Our target is the UPF0340 protein SSU98_0310 from Streptococcus suis: MLLREIKDQTKQVVQEVLELSDLQKGQIFVLGLSSSEVIGGHIGKNSSLEVGEVVVETILEILDQKGIYLAVQGCEHLNRALVVERELAIQKDLEIVNVLPTLHAGGSGQLAAFKYMKDPVEVEFITAQAGVDIGDTAIGMHIKHVQVPIRPSLREIGQAHVTALASRPKLIGGVRAAYQEDEIRKGS

Our starting design is an 88-residue minibinder: SELDREARFIVQLLDALIRYLEKNNGTRDNRNLRTLLQGFKGDFVQWVKDNPDAAPSEKREDFAFTMIYIKYAIRRLGFSMEQVVAMI

Here is the predicted structure of the unmutated complex.
């Protein structure tokens, strides 16, 4: 029953974030997940691995339908390296690193990615266009500048606080900007 | 018990894969996979030995973790689970 609630909450949040961020086919969605925060005071009802599996499988089902790539953040013990499909790593020339997630480093989200992805690898960095942080893991370092907050309708998944981010283009130039030498004297 | 049978099956899968990789050690990938699986087998056997009184849910989580990497290795080798079971 709790796992179904987590699944439904995850689906709702991710669908809202995809809509509000206008994430496109071929772009990257980043997940930060603390399964211990999701479980909170319900220790013994559901394992960290079960929570990671429900969250990641649900997200992959949604993203695969839209042709969007998932990146799953690891913990700071892994320098926040991310699990992605090898196809993405090759396509974007990402730095594949020689580390594997465990229950204690990388967390249940990355282990679930290893279970459900076709050919998972760890990469050093990604630049994602949107993402969801489930349990205050801090995902901002992965979001393409300029990051902007998204406010999903749900504040929590399980007991974990939820935040979301998207990216907007930089605002450079304007009516006072010059792009050609003859424009320098214009407007004075 | 059911958990004891599952633990024995996990070891059988690891042994079958390790035997295959010992016979097929011509590539760096296969040598690396063999080393990885040998480490997991050692860790798995040691964990089971060290935790006879662990709760059933804790045992199942450790078994599931180990199975994730067994299935990863099977995929890297291009096998199905059925093919590896036949190697036992």
């Amino acid at each position: 029953m709790l796992l179904r609630e987590i699944k439904d909450q995850t689906k709702q949040v991710v669908q809202e974030v995809l809509e509000l961020s206008d994430l496109q086919k071929g772009q990257i969605f980043v997940l930060g997940l603390s399964s211990s925060e999701v479980i909170g005071g319900h220790i013994g009802k559901n394992s960290s691995l079960e929570v990671g599996e429900v969250v990641v499988e649900t997200i992959l089902e949604i993203l695969d339908q839209k042709g969007i790539y998932l990146a799953v953040q690891g913990c700071e013990h892994l320098n926040r390296a991310l699990v992605v499909e090898r196809e993405l790593a090759i396509q974007k020339d990402l730095e594949i690193v020689n580390v594997l997630p465990t229950l204690h480093a990388g967390g249940s989200g990355q282990l679930a990615a290893f279970k459900y992805m076709k050919d998972p690898v760890e990469v050093e960095f990604i630049t994602a266009q949107a993402g969801v942080d489930i349990g205050d893991t801090a995902i901002g370092m992965h979001i393409k500048h300029v990051q902007v907050p998204i406010r999903p309708s749900l504040r929590e998944i399980g007991q974990a606080h939820v935040t979301a981010l998207a990216s907007r283009p930089k605002l450079i130039g304007g009516v006072r900007a010059a792009y050609q030498e003859d424009e320098i004297r214009k407007g004075s | 018990s059911e958990l004891d049978r599952e633990a024995r099956f996990i070891v059988q899968l690891l042994d079958a894969l390790i035997r295959y990789l010992e016979k097929n050690n011509g590539t760096r990938d296969n040598r690396n996979l063999r080393t990885l699986l040998q480490g997991f087998k050692g860790d798995f056997v040691q964990w089971v030995k060290d935790n006879p009184d662990a709760a059933p849910s804790e045992k199942r989580e450790d078994f599931a973790f180990t199975m994730i990497y067994i299935k990863y290795a099977i995929r890297r080798l291009g096998f199905s689970m059925e093919q590896v079971v036949a190697m036992i």

The site centres on a target loop running from Val97 to His104, alongside helical patches around Leu49 and around Leu111 and Phe114. The binder meets it mainly with helix 3, through Glu61, Phe65, Ile68, Tyr69, Tyr72 and Arg75, while helix 2 supplies Leu36. Every structure here is predicted, and every shift in binding reflects a model's assessment of the interface rather than a measurement. Each round starts from the best design so far, the incumbent.

## Round 1: Arg75Tyr

Against the target, the Arg75Tyr form is predicted to perform worse than the incumbent. The binder's Arg75, on helix 3, hydrogen-bonds to the backbone of target Phe114. A stiff aromatic ring probably cannot reproduce the reach of that long, flexible donor, though the variant has no reliable placement to check this against. We keep arginine.

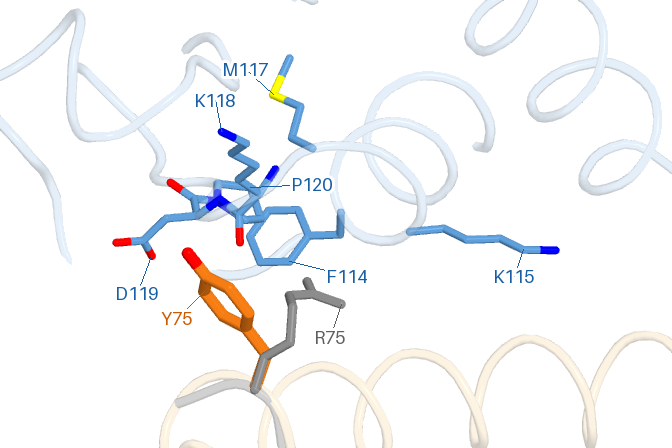
Arg75Tyr is laid onto the incumbent's pose, with the old side chain in gray, the new one in orange and target residues, including Phe114 and Lys115, in blue. Dashes in these pictures mark polar contacts in a single prediction; the text goes by what most predictions agree on, which may be fewer bonds.

## Round 2: Leu36Gln

Against the target, the Leu36Gln variant performs worse than the incumbent in the model. Leu36, on binder helix 2, rests against target Leu100. Glutamine brings a polar amide to that greasy contact, which may be costly in this version of the binder, but its position is too uncertain to say. Leucine stays.

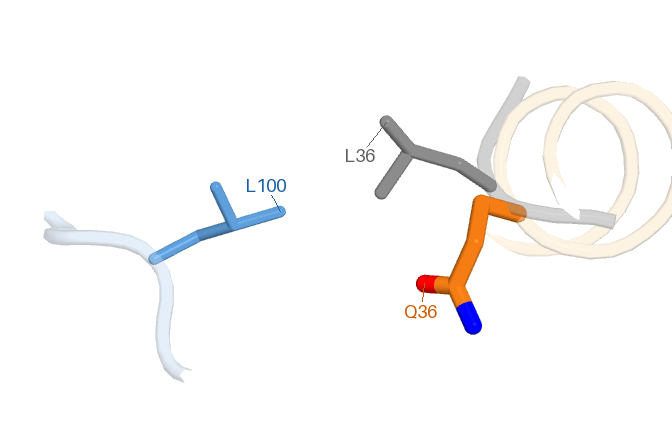
Leu36Gln is overlaid on the incumbent's pose beside target Leu100.

## Round 3: Phe65Trp

Phe65Trp versus the incumbent, on predicted binding: advantage to the incumbent. From helix 3, the binder's Phe65 lies against target Thr102 and Leu111. With tryptophan, the model cannot settle on a bound arrangement. Both side chains are hydrophobic, so the extra bulk is the likelier problem, and we drop the change.

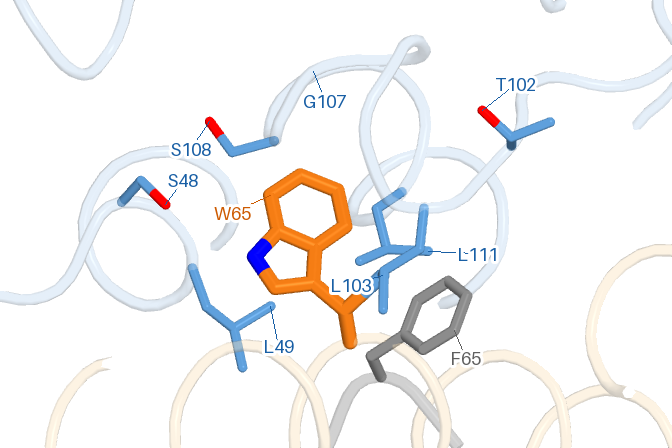
Phe65Trp appears among target Leu49, Thr102, Leu103 and Leu111.

## Round 4: Glu61His

Honestly, the Glu61His mutant looks like a step backward in the prediction. Glu61, on binder helix 3, nestles against target Ser47, Leu49 and Leu103 and hydrogen-bonds to the backbone of Ser48 and Leu49. A carboxylate is a natural partner for backbone NH groups, and histidine presumably makes a poor substitute. No dependable complex emerges, and glutamate remains.

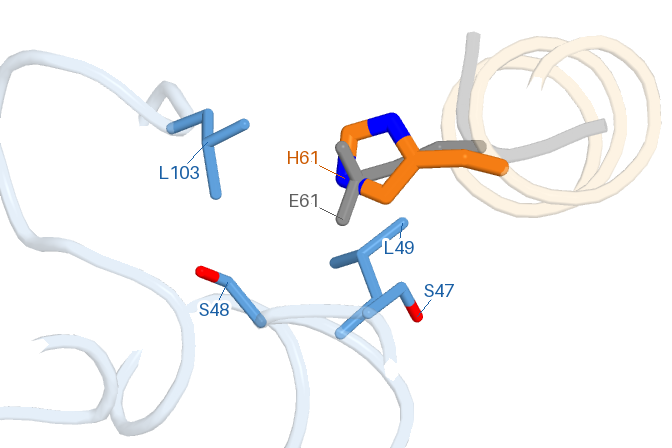
Glu61His is shown with target Ser47, Ser48, Leu49 and Leu103.

## Round 5: Ala64Ile

The Ala64Ile form of the binder is expected to grip the target less tightly. Its Ala64, on helix 3, only grazes target Leu49, so you might imagine room for a larger hydrophobic group. The result suggests that a branched side chain crowds the interface instead, although we have no trustworthy structure showing a clash. The starting design stands.

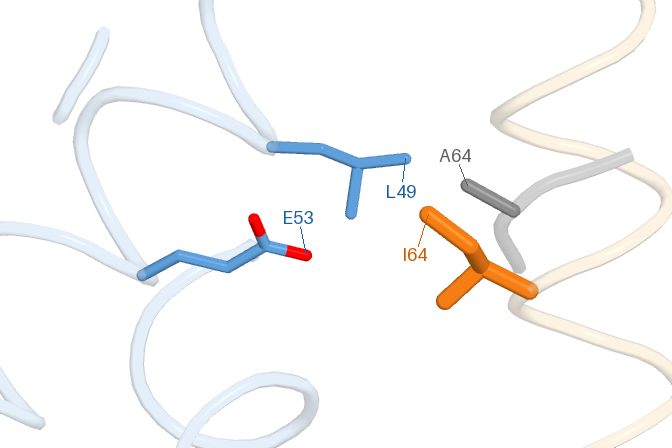
Ala64Ile sits near target Leu49 and Glu53.

## Round 6: Phe65Ala

Let's talk about Phe65Ala. It helps predicted binding to the target. Where phenylalanine met target Thr102 and Leu111, alanine meets Leu103 and Leu111. Elsewhere, binder Trp47 now presses against target His104 and hydrogen-bonds to it, and binder Ile68 reaches target Phe114, although binder Tyr69 loses target Leu100.

Put this beside the tryptophan result, and a small residue seems to let the surrounding surfaces fit together better. Ala65 goes forward.

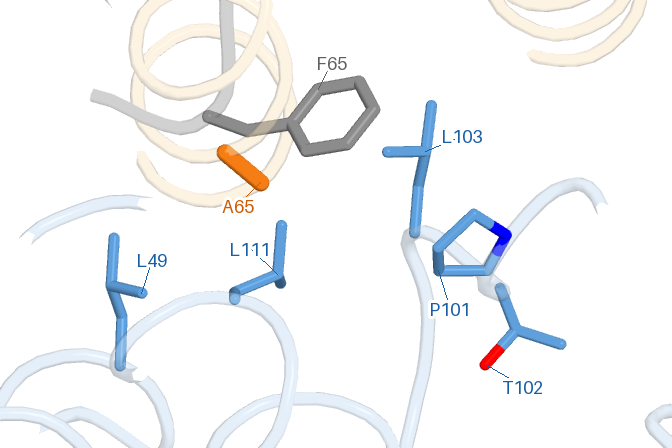
Phe65Ala is shown with target Thr102, Leu103 and Leu111.

## Round 7: Arg75Tyr

Against the target, the Arg75Tyr form, now carrying Ala65, is predicted to perform far worse than the incumbent. Again we remove the arginine that bonds to the backbone of target Phe114, and again the binder cannot be placed with confidence. The gain at position 65 apparently does not make that bond dispensable. Arginine stays.

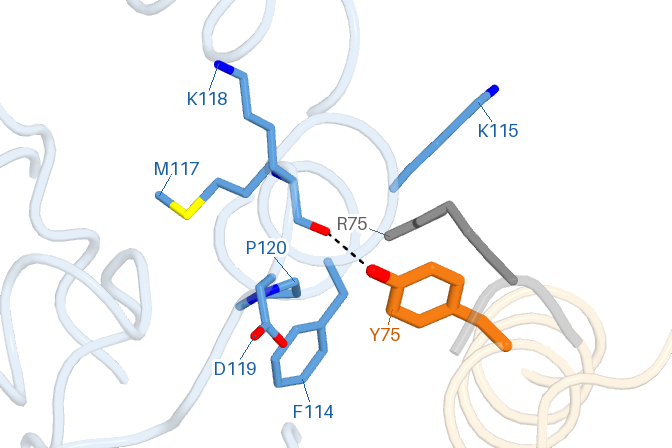
Arg75Tyr appears beside target Phe114, Lys115, Lys118 and Asp119.

## Round 8: Tyr69Leu

Against the target, the Tyr69Leu variant performs better than the incumbent in the calculation. At this helix 3 position, both side chains touch target Pro101, Leu111 and Phe114, so the visible differences lie elsewhere. Binder Asn32, Phe40 and Tyr72 pick up target Asn98, Thr102 and Leu100, respectively, while Tyr72 gives up a hydrogen bond to the backbone of target Pro120. Leucine may preserve the hydrophobic contact while leaving room for helix 2 to approach. We adopt it.

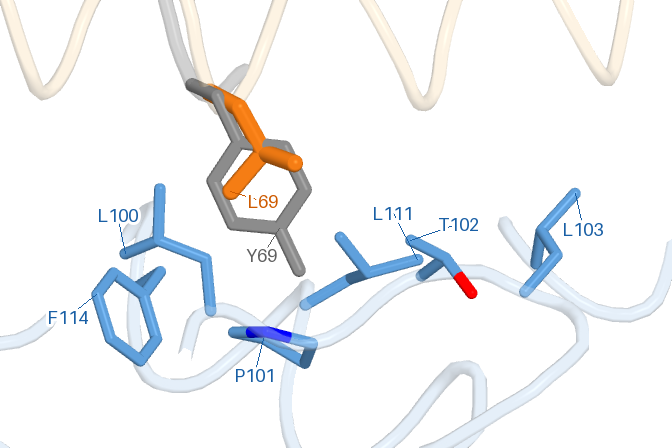
Tyr69Leu faces target Pro101, Leu111 and Phe114.

## Round 9: Asn32Glu

Asn32Glu versus the incumbent, on computed binding: roughly a tie. Asn32, on binder helix 2, leans on target Asn98, whereas glutamate hardly brushes it. That contact therefore seems to contribute little, and we leave asparagine in place.

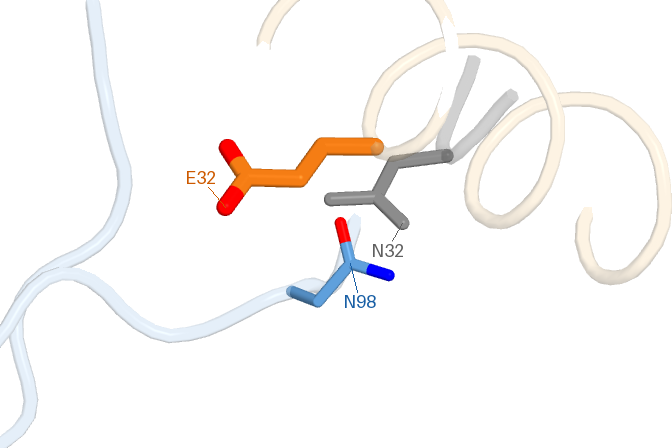
Asn32Glu is drawn next to target Asn98.

## Round 10: Tyr72Trp

Honestly, the Tyr72Trp mutant looks like an improvement in the model. From helix 3, either ring lies against target Leu100, Phe114 and Pro120, but the broader indole plausibly covers this hydrophobic patch more fully. Binder Phe40 and Leu69 also gain contact with target Leu100, and binder Arg76 forms a salt bridge with target Asp119. Binder Asn32 lets go of target Asn98. Trp72 joins the incumbent.

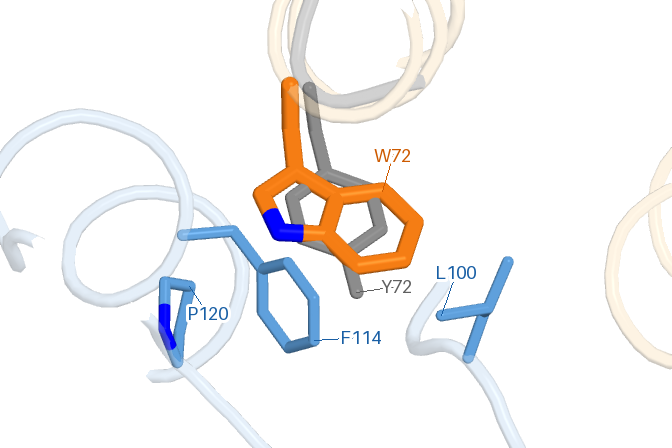
Tyr72Trp is shown against target Leu100, Phe114 and Pro120.

## Round 11: Asp62Tyr/Trp72Met

The Asp62Tyr/Trp72Met form of the binder is predicted to grip the target far less tightly. Asp62, on binder helix 3, hydrogen-bonds to target His104; tyrosine loses that bond and merely skims target Leu103. Binder Met72 holds target Phe114 and Pro120 but misses Leu100. Binder Trp47 also loses both its packing and its hydrogen bond with target His104. Since the polar and hydrophobic contacts suffer together, we cannot divide the blame. Neither change is kept.

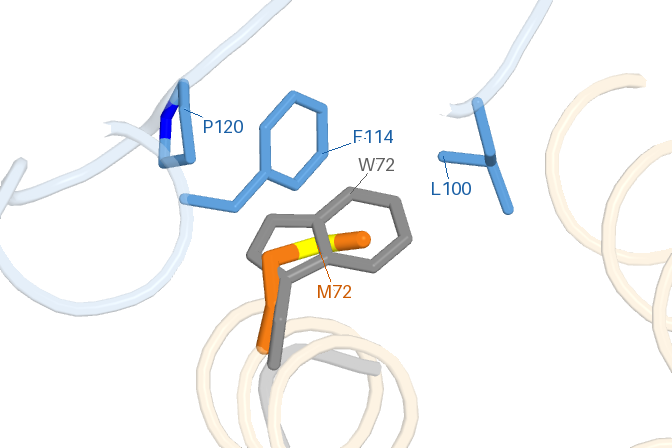
Trp72Met appears with target Leu100, Phe114 and Pro120.

## Round 12: Trp72Ile

Let's talk about Trp72Ile. It badly hurts predicted binding. Tryptophan spans target Leu100, Phe114 and Pro120, while the isoleucine variant finds no convincing way to dock. Together with the tyrosine and methionine results, this suggests that being hydrophobic is not enough here: the patch suits a broad, flat ring. Tryptophan remains.

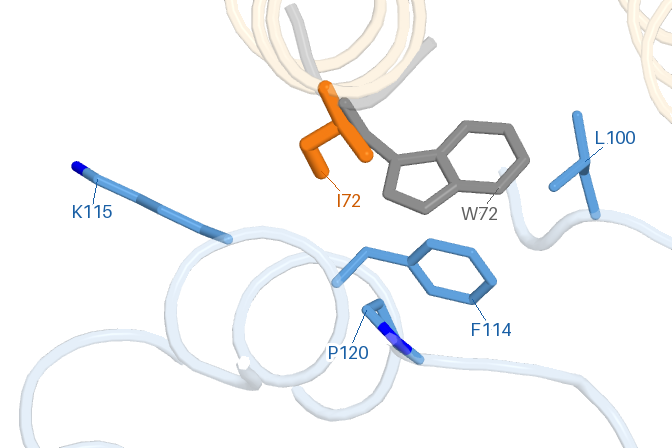
Trp72Ile is drawn among target Leu100, Phe114, Lys115 and Pro120.

## Round 13: Leu36Gln/Ile70Val

Against the target, the Leu36Gln/Ile70Val form is predicted to outperform the incumbent. Binder Leu36 touches target Asn98, Val99 and Leu100. Glutamine gives up Val99, keeps the others and hydrogen-bonds to the backbone of Asn98. Position 70, on binder helix 3, makes no consistent target contact with either side chain, and the salt bridge from binder Arg76 to target Asp119 disappears.

Recall that Leu36Gln alone lost in round 2. The intervening changes may have brought its amide within reach of the loop backbone, but we cannot rule out an indirect contribution from Val70. Both changes go forward.

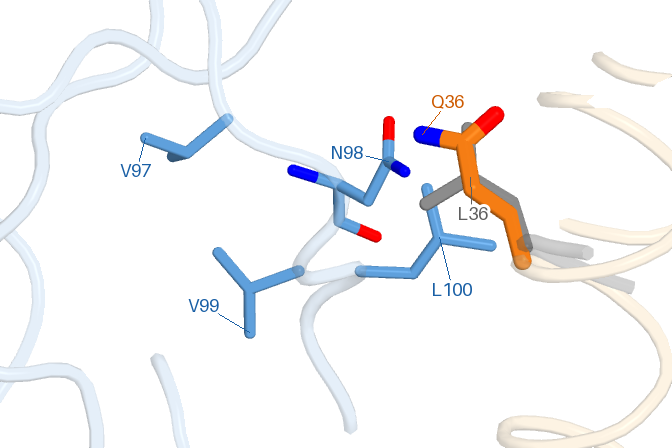
Leu36Gln lies beside target Val97, Asn98, Val99 and Leu100.

## Round 14: Glu61Lys

Against the target, the Glu61Lys variant is expected to perform worse than the incumbent. Here glutamate hydrogen-bonds to target Ser47 and to the backbone of Ser48 and Leu49, while touching Ser47, Leu49 and Leu103. Lysine retains only the packing against Ser47. Its charged amine cannot accept hydrogen bonds, so this result, like the histidine one, points to a need for the carboxylate. Glutamate stays.

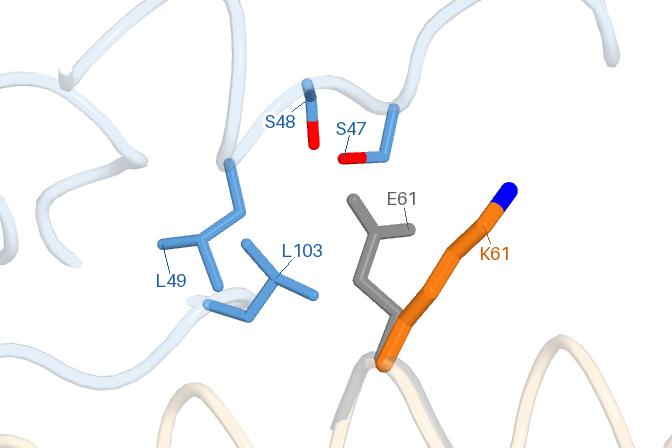
Glu61Lys is shown with target Ser47, Ser48, Leu49 and Leu103.

## Round 15: Leu69Ile

Leu69Ile versus the incumbent, on modelled binding: about even. Both isomers contact target Pro101 and Phe114, and isoleucine trades target Leu100 for Leu111. This position appears to accept either shape of medium-sized aliphatic side chain. We stay with leucine.

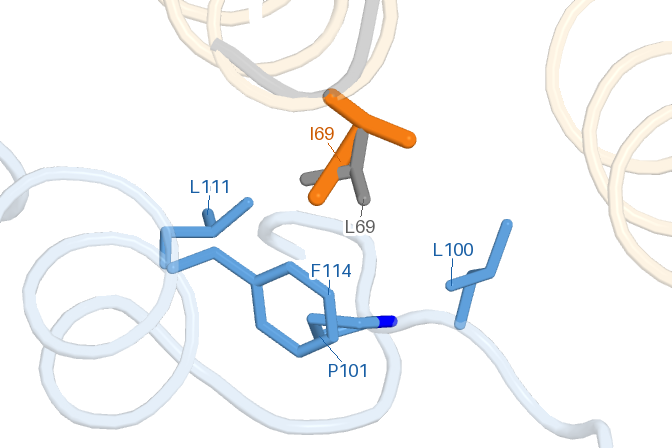
Leu69Ile sits among target Leu100, Pro101, Leu111 and Phe114.

## Round 16: Gln36Leu/Asp62Glu

Honestly, the Gln36Leu/Asp62Glu mutant looks like a wash in the prediction. Binder Leu36 gives up the backbone hydrogen bond to target Asn98 and regains Val99. Binder Glu62 preserves the bond to target His104, and binder Arg76 recovers its salt bridge with target Asp119. These effects may offset one another, so glutamine's own advantage at position 36 remains unproven. The incumbent is unchanged.

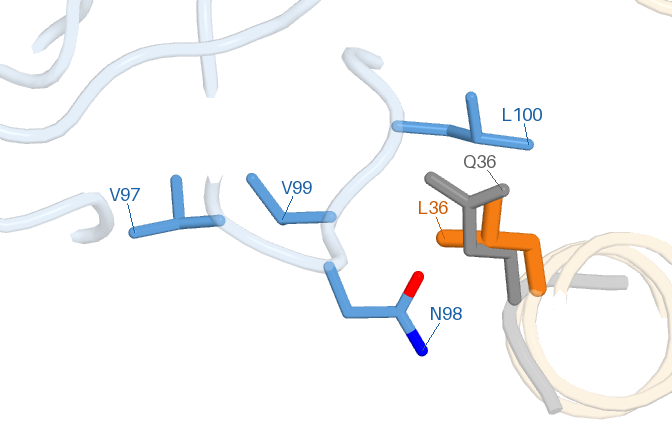
Gln36Leu appears beside target Val97, Asn98, Val99 and Leu100.

## What the predictions favor

The best design overall comes from round 13 and carries Leu36Gln/Phe65Ala/Tyr69Leu/Ile70Val/Tyr72Trp. Its interface is modelled with confidence, and its predicted binding is far better than the starting design's.

Here is its sequence: SELDREARFIVQLLDALIRYLEKNNGTRDNRNLRTQLQGFKGDFVQWVKDNPDAAPSEKREDFAATMILVKWAIRRLGFSMEQVVAMI

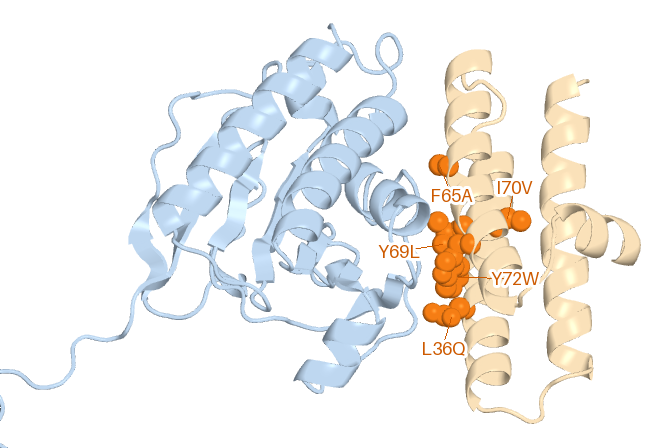
The whole final complex shows the target in pale blue and the binder in pale orange, with side chains that differ from the start as orange spheres.

So what does this target want? The predictions favor a hydrophobic face on binder helix 3, with size matched to each position. That means a broad aromatic at 72, a medium aliphatic at 69 and small alanines at 64 and 65. Together with binder Ile68, these cover the target surface from Leu49 and Leu103 across to Phe114 and Pro120.

Around that face, they favor hydrogen-bonding side chains: binder Glu61 at the backbone of target Ser48 and Leu49, and binder Arg75 at the backbone of target Phe114. Binder Trp47 and an acidic residue at 62 engage target His104, though neither is tested alone. From helix 2, binder Phe40 and either glutamine or leucine at 36 meet the target loop, with glutamine's value depending on the rest of the design.

The predictions argue against adding bulk at binder positions 64 or 65, giving up the ring at 72, or replacing Glu61 or Arg75 with side chains that cannot keep their bonds to the target backbone.